Point mutations in a minibinder against a bacterial BolA family protein

The target, a BolA family transcriptional regulator: MDRVKWIETTLRRALAPSHLAVEDESEKHAGHAGAAAGGGHFRVLIVSESFRGQAPVARHSAVYAALGTAMKSEIHALALRTLTQEEWERNPRGA

The starting binder, 64 residues long: GREYSKKEIKEMIKEVKKMFKELGEPGYTDKEALKLFRAHVRLDPDVTVKEFLKFLKKSLDWQR

Predicted structure:
């Protein structure tokens, strides 16, 4: 299972998103020694009702916790956008 | 995994809180900042503080 699919599966199970987009950006960084160490660069847009009432830091922490030790050493860089459905509809700036 | 000095952790916390203040979230605590950093370290135990702050800034710029 590739890492994008693994991230998608994990986050769908943990956070039940209404919208989820995962992009592997590792090729943009392929020349960097840190990227070659096995950790990938990923960009995740996630829309979930589970974020309702949570400040952005709590939402980011919830995403990291959902990925947990299952993704240990597989992710070096993770860029996140964490929205409720209302926020997504109001400001749908893309992945 | 890396070991992080007390000085590095203190500077990391200061910078994280500054970033969230600029996002309009000025009430974040030292504990919340540390929790977020530790969560990233769980995913990549070799991340530097500089890298973490760079990646977090990218996320918060996108969050706006």
């Amino acid at each position: 299972m590739d890492r994008v699919k693994w991230i998608e599966t994990t986050l769908r199970r943990a956070l039940a998103p209404s919208h989820l987009a995962v992009e592997d950006e590792s090729e943009k960084h392929a020349g960097h020694a840190g990227a070659a160490a096995g950790g990938g660069h990923f960009r995740v847009l996630i829309v979930s009702e589970s974020f309702r009432g949570q400040a952005p830091v709590a939402r980011h922490s919830a995403v990291y916790a959902a990925l947990g030790t299952a993704m240990k050493s597989e992710i070096h860089a993770l860029a996140l956008r964490t929205l409720t459905q209302e926020e997504w509809e109001r400001n749908p700036r893309g992945a | 995994g890396r070991e992080y000095s007390k000085k590095e952790i203190k500077e990391m916390i200061k910078e994280v809180k500054k970033m969230f203040k600029e996002l309009g979230e000025p009430g974040y605590t030292d504990k919340e900042a540390l929790k977020l950093f530790r969560a990233h370290v769980r995913l990549d135990p070799d991340v530097t503080v500089k890298e973490f702050l760079k990646f977090l800034k990218k996320s918060l710029d996108w969050q706006r």

The site has a helical side and a strand side. The binder's first two helices face the target helix that runs from P56 to T69, while its third helix lies along the target strand from A77 to L83. Between these, a target loop carries K72, S73, I75 and H76. Every structure and binding effect described here is computed, not measured.

Each mutant carries one mutation in the binder and is compared with the baseline, the best design so far. The starting binder is the first baseline.

A39R replaces an alanine in the binder's second helix that rests against target Y64. The predicted effect on binding, judged against the baseline, is about neutral. The arginine keeps that contact, reaches target A65 and hydrogen bonds to target S61, but binder E51 loses its hydrogen bond to target H76. Gains and losses may cancel, so new contacts alone are a poor guide. A39 stays.

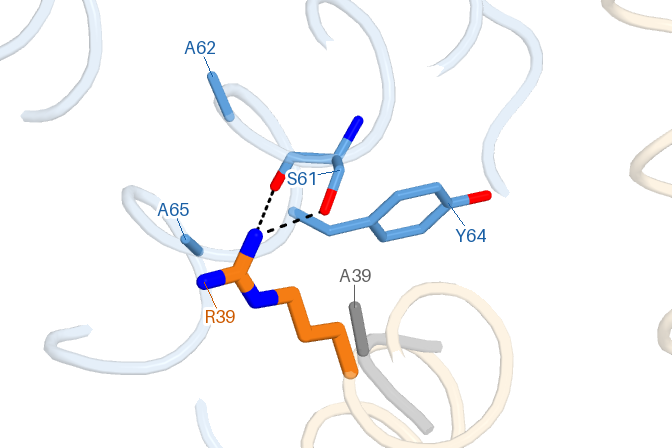
A39R beside target S61, Y64 and A65, with the old side chain in gray, the new one in orange and target residues in blue. Each close-up shows one of several predicted models, with close polar atoms joined by dashes; the discussion ignores those that don't recur across predictions.

D61L changes an aspartate in the third helix that only grazes target R93. It is predicted to leave the binder about as good as the baseline. The leucine finds no lasting partner on the target, which suggests that a hydrophobic side chain has little to cover here. D61 is retained.

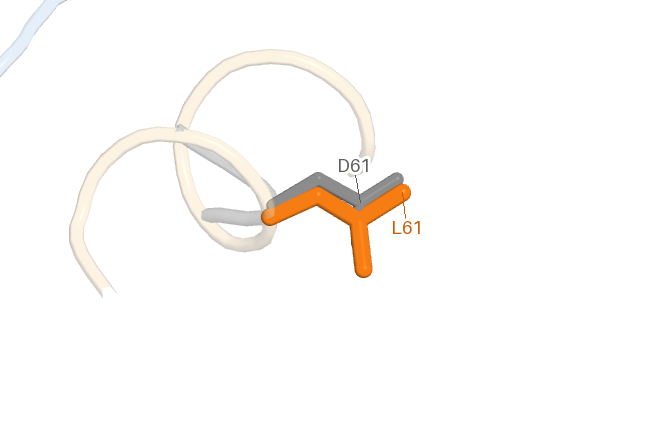
D61L, with no target residue near enough to be drawn.

E32L alters a glutamate in the second helix that lies just within reach of target V57. For this mutant, predicted affinity rises relative to the baseline. The leucine settles against that valine, and binder L43 gains contact with target I75, although binder Y28 lets go of target A55 and V57. A nonpolar side chain probably suits the valine better than a carboxylate, which is costly to shield from water. E32L is carried forward.

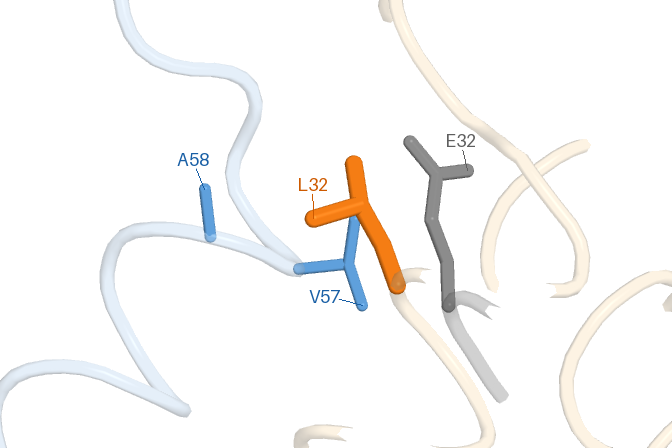
E32L with target V57 and A58.

K58W replaces a lysine in the third helix that forms a salt bridge with target E25 and leans on target A79. The expectation is that it weakens binding. The tryptophan touches target H41, A77, L78 and A79, but the salt bridge is gone, as are hydrogen bonds from binder W62 to target R81 and from binder Q63 to the backbone of target T82. Broader contact apparently does not repay those polar losses, and K58 stays.

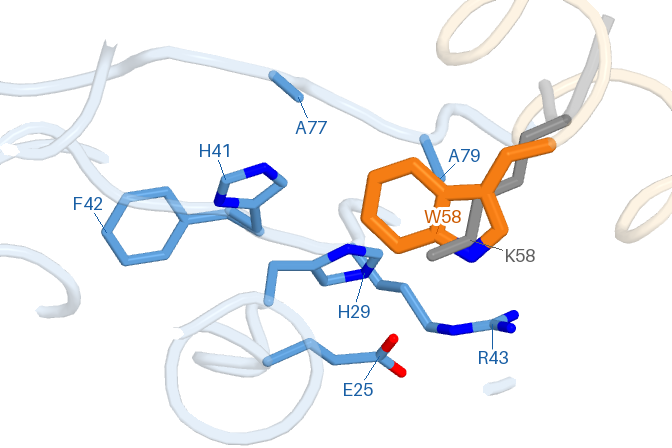
K58W among target E25, H41, A77 and A79.

Q63A shortens a glutamate at the end of the third helix that touches target R81 and hydrogen bonds to both the side chain and backbone of target T82. This mutant is predicted to be far less able to bind. It cannot be placed on the target with confidence, so there are no new contacts to read. The glutamine plausibly fastens the helix end to the strand in a way that a methyl group cannot. Q63 is kept.

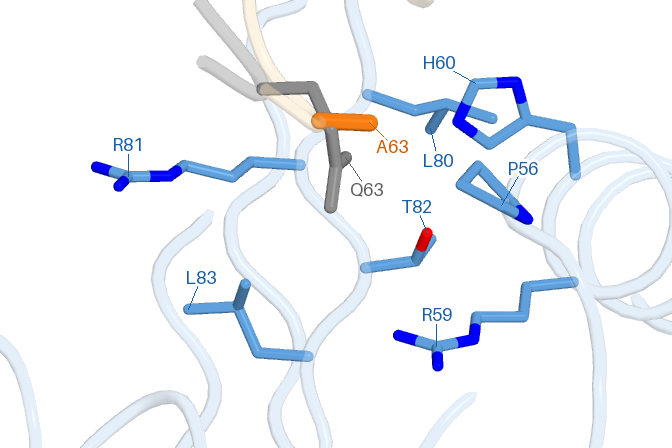
Q63A with target H60, R81 and T82.

H40Y exchanges a histidine in the second helix that, in the current baseline, sits against target Y64. Its computed effect on binding is an improvement. The tyrosine preserves that contact, extends to target L78 and hydrogen bonds to the backbone of target H76 and L78. Its longer reach probably lets the ring cover nonpolar surface while the hydroxyl meets the main chain. The baseline becomes E32L+H40Y.

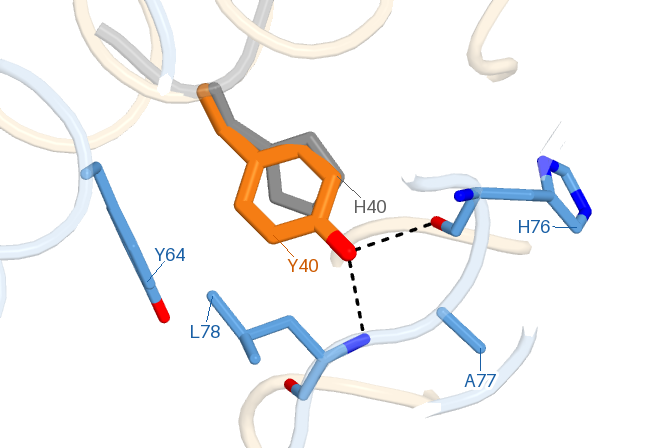
H40Y with target Y64, H76, A77 and L78.

F20I changes a phenylalanine in the first helix that touches target V57. Against the baseline, it is predicted to leave binding essentially unchanged. The isoleucine meets the same valine, and binder Y28 gains contact there as binder L32 loses it. The position seems content with a hydrophobic side chain, aromatic or not. F20 remains.

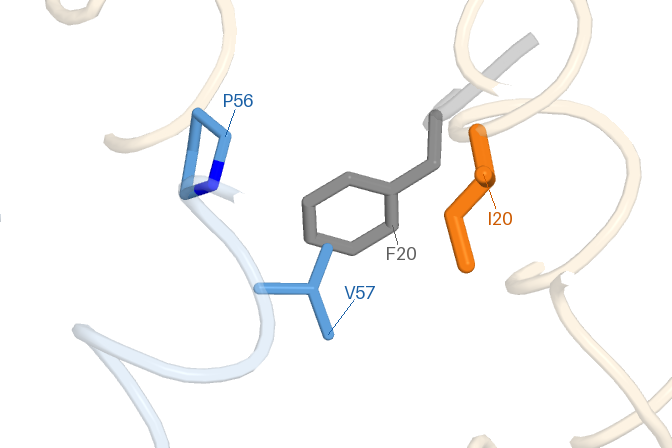
F20I next to target P56 and V57.

F55P replaces a phenylalanine in the third helix that lies over target H76 and A77. Predicted affinity falls steeply. The proline reaches only target A77, while binder E51 loses its hydrogen bond to target H76 and binder Y40 no longer rests on target L78. Proline lacks the amide hydrogen that a helix relies on, so distortion probably compounds the loss of the ring. The baseline keeps F55.

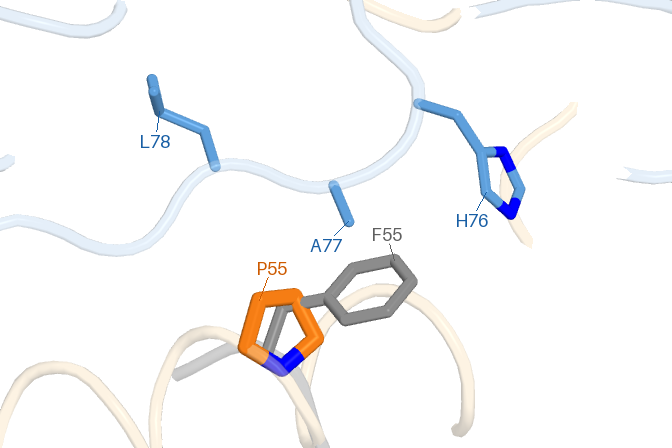
F55P with target H76, A77 and L78.

E51K reverses the charge of a third-helix glutamate that touches and hydrogen bonds to target H76. The prediction is that it greatly weakens binding. The lysine makes no stable contact with the target, and binder D44 also loses its hydrogen bond to that histidine. The two carboxylates appear to hold it together, and a positively charged lysine cannot stand in as a hydrogen bond acceptor. E51 stays.

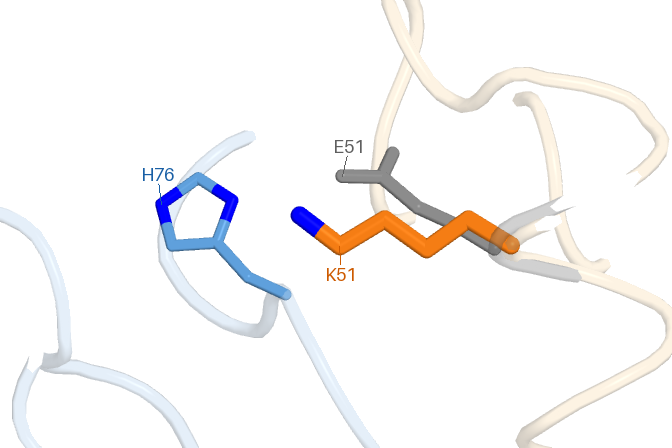
E51K beside target H76.

D44Y changes the aspartate in the loop after the second helix, which also hydrogen bonds to target H76. The mutant is expected to be much less able to bind. The tyrosine touches target I75 and H76 and bonds to the backbone of I75, but binder Y40 loses its hydrogen bonds to the backbone of target H76 and L78. The bulky ring likely disrupts a network that the small aspartate fits into. D44 is retained.

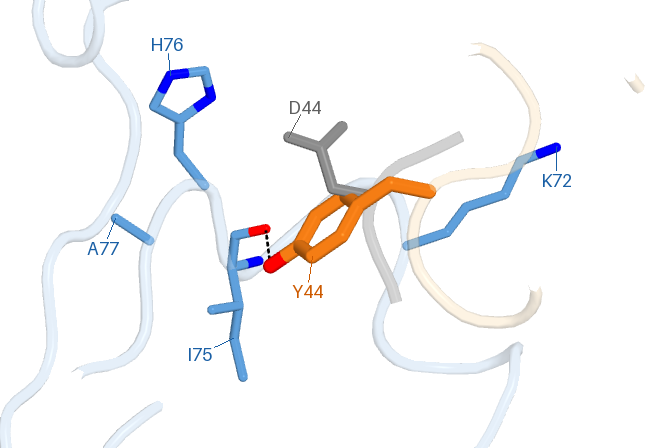
D44Y with target K72, I75, H76 and A77.

Y28V replaces a tyrosine in the loop between the first two helices, which has no persistent target contact in this baseline. The modelled effect on binding is an improvement. The new valine nestles against target V57, while binder L32 loses its contact there. A compact nonpolar side chain may fit this spot more easily, though the exchange of contacts does not fully explain the gain. The baseline becomes Y28V+E32L+H40Y.

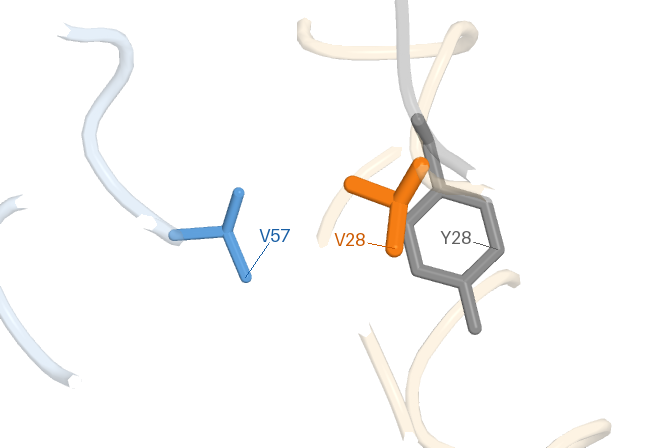
Y28V next to target V57.

S59P alters a serine in the third helix that sits against target L80 and hydrogen bonds to its backbone. It is predicted to make a far poorer binder than the baseline. No reliable bound arrangement emerges. Proline removes the hydroxyl and may also bend the helix or crowd the target strand, and this mutant cannot separate those effects. S59 stays.

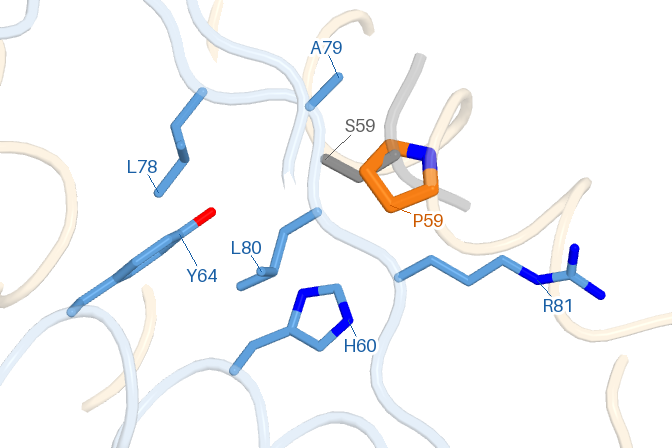
S59P with target H60, L78, A79 and L80.

F52M changes a phenylalanine in the third helix that only brushes target Y64. Computed affinity stays roughly level. The methionine has no consistent target contact, though binder R42 now touches target G68 and binder W62 touches target G94. The position may mainly support the binder's own fold, a job either hydrophobic residue could do. F52 is kept.

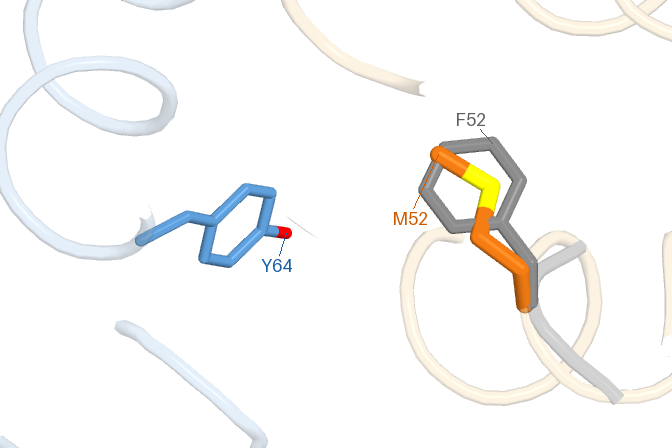
F52M near target Y64.

F52R puts arginine in place of the same phenylalanine at the fringe of target Y64. The expectation is that it weakens binding severely. The arginine scarcely reaches target H76, but contacts shift elsewhere: binder L36 leaves target H60 and S61, binder Y40 loses its bond to the backbone of target H76, and binder L43 forms new backbone bonds with target E74 and I75. Since methionine is tolerated, a charge in a nonpolar environment may be displacing the second helix. The baseline is unchanged.

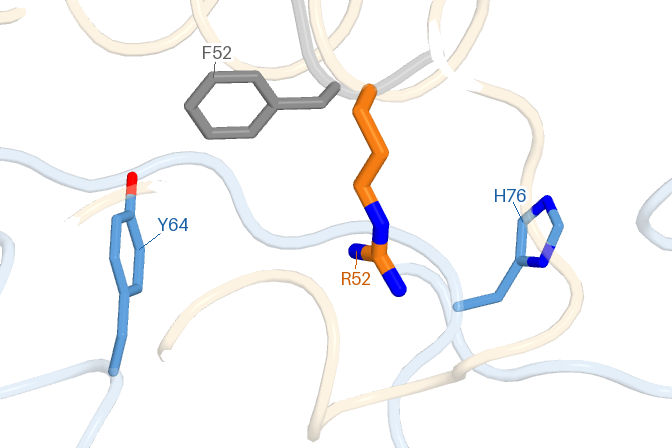
F52R with target Y64 and H76.

L43M replaces the leucine ending the second helix, which contacts target L67, G68 and I75 and shares a backbone hydrogen bond with target S73. The mutant is predicted to be about as able to bind as the baseline. Methionine keeps all of these and reaches target L78, while binder Y40 stops resting on that residue. A flexible nonpolar chain seems to fill the space equally well. L43 remains.

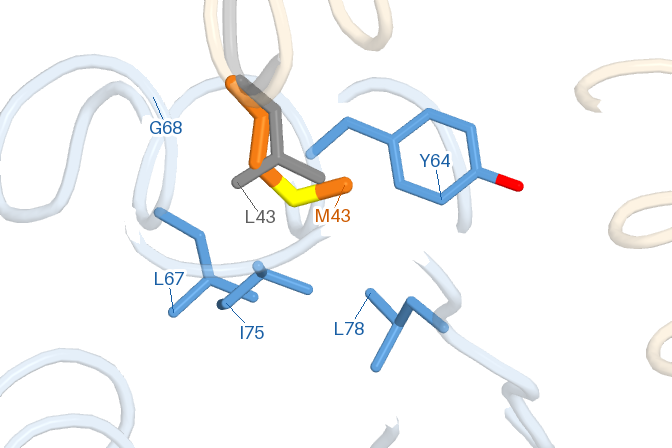
L43M among target L67, G68, I75 and L78.

L43Y substitutes an aromatic ring for that leucine beside target L67, G68 and I75. Its predicted effect on binding is a large reduction. The tyrosine touches target L67, I75 and L78 but gives up target G68 and the backbone bond to target S73, and binder P45 parts from target K72. The rigid ring is probably too large to let the two backbones meet. L43 is again retained.

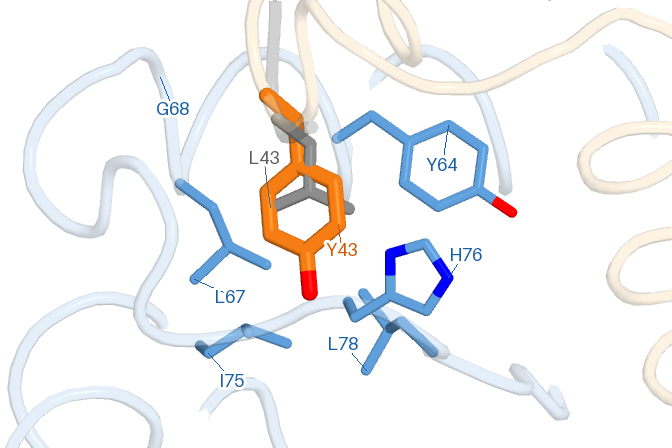
L43Y among target L67, G68, I75 and L78.

Y40L replaces the tyrosine that lies against target Y64 and L78 and bonds to the backbone of target H76 and L78. It is predicted to leave a poorer binder. Leucine keeps only the contact with target Y64, much like the earlier histidine. Both rank below tyrosine, supporting the inference that its reach and hydroxyl matter more than hydrophobicity alone. Y40 stays.

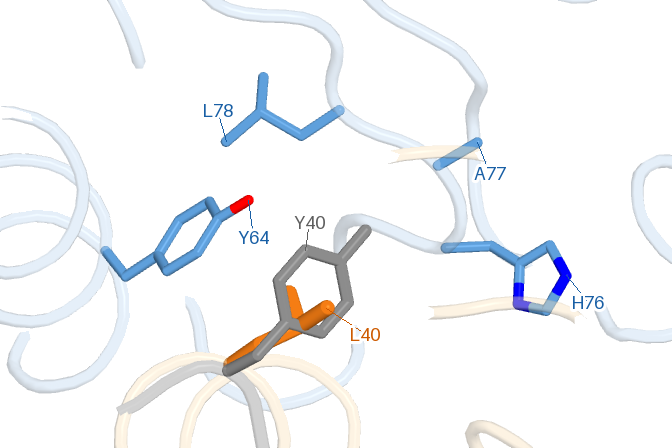
Y40L with target Y64, H76, A77 and L78.

S59V puts a branched, nonpolar side chain in place of the serine that bonds to the backbone of target L80. The prediction is that it sharply weakens binding. As with proline, the complex is too uncertain for contacts to be assigned. Valine keeps the amide hydrogen, so proline's special backbone need not be the explanation: lost hydrogen bonding and added bulk would fit both results. S59 is kept.

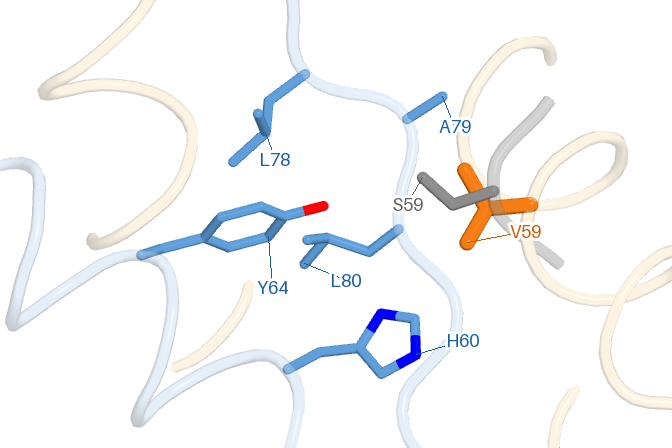
S59V with target H60, L78, A79 and L80.

L43I swaps in an isomer of the leucine that meets target L67, G68, I75 and, through its backbone, S73. It is expected to leave binding about the same. The isoleucine preserves these contacts and adds target Y64, while binder R64 loses its backbone hydrogen bond to target R93. Position 43 appears to accept several nonpolar shapes of similar size. The baseline keeps L43.

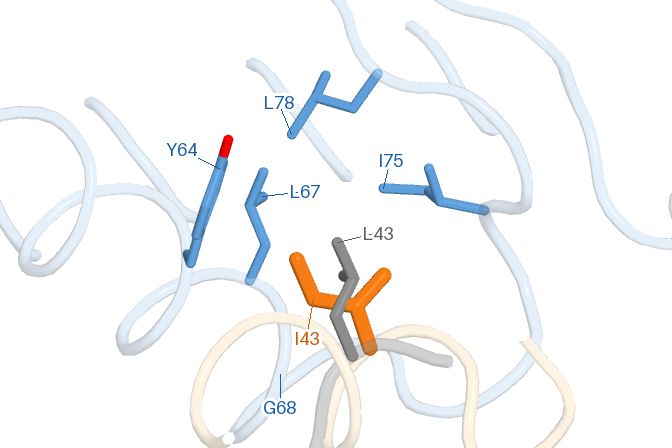
L43I among target Y64, L67, G68 and I75.

The best design of the series is Y28V+E32L+H40Y, which has a confidently modelled interface and is predicted to bind far better than the starting binder.

Its sequence: GREYSKKEIKEMIKEVKKMFKELGEPGVTDKLALKLFRAYVRLDPDVTVKEFLKFLKKSLDWQR

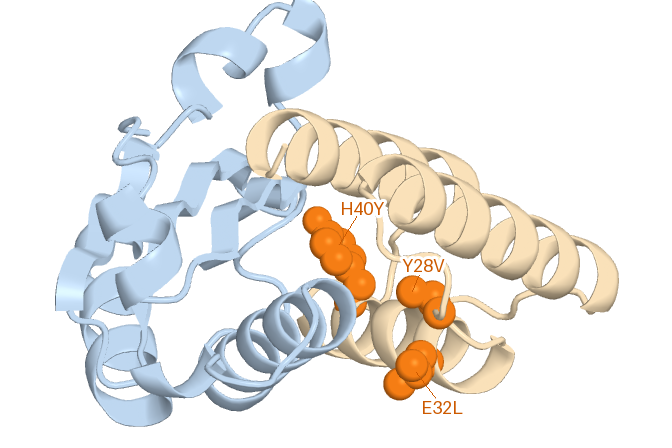
The whole final complex, with the target in pale blue, the binder in pale orange and the side chains that differ from the start as orange spheres.

Against this target, the predictions favor nonpolar cover for its helix and well-placed hydrogen bonds along its loop and strand. Near target V57, they favor valine at binder position 28 and leucine at 32, with phenylalanine or isoleucine at 20. Binder position 40 does best with a tyrosine that spans from target Y64 to the backbone of target H76 and L78. Position 43 takes leucine, isoleucine or methionine, and position 52 takes phenylalanine or methionine despite having little direct contact.

Around target H76, the predictions favor keeping the binder's acidic D44 and E51 and the ring of F55. Further along, they favor binder K58 for its salt bridge to target E25, a small S59 with its hydroxyl at target L80, and Q63 bonded to target T82. Binder L36 and W62 also make broad contacts, though no mutant tests them. The things to avoid are proline in the third helix, tyrosine's bulk at 43 or 44, positive charge at 51 or 52, and trading the polar contacts at 40, 58, 59 or 63 for hydrophobic ones.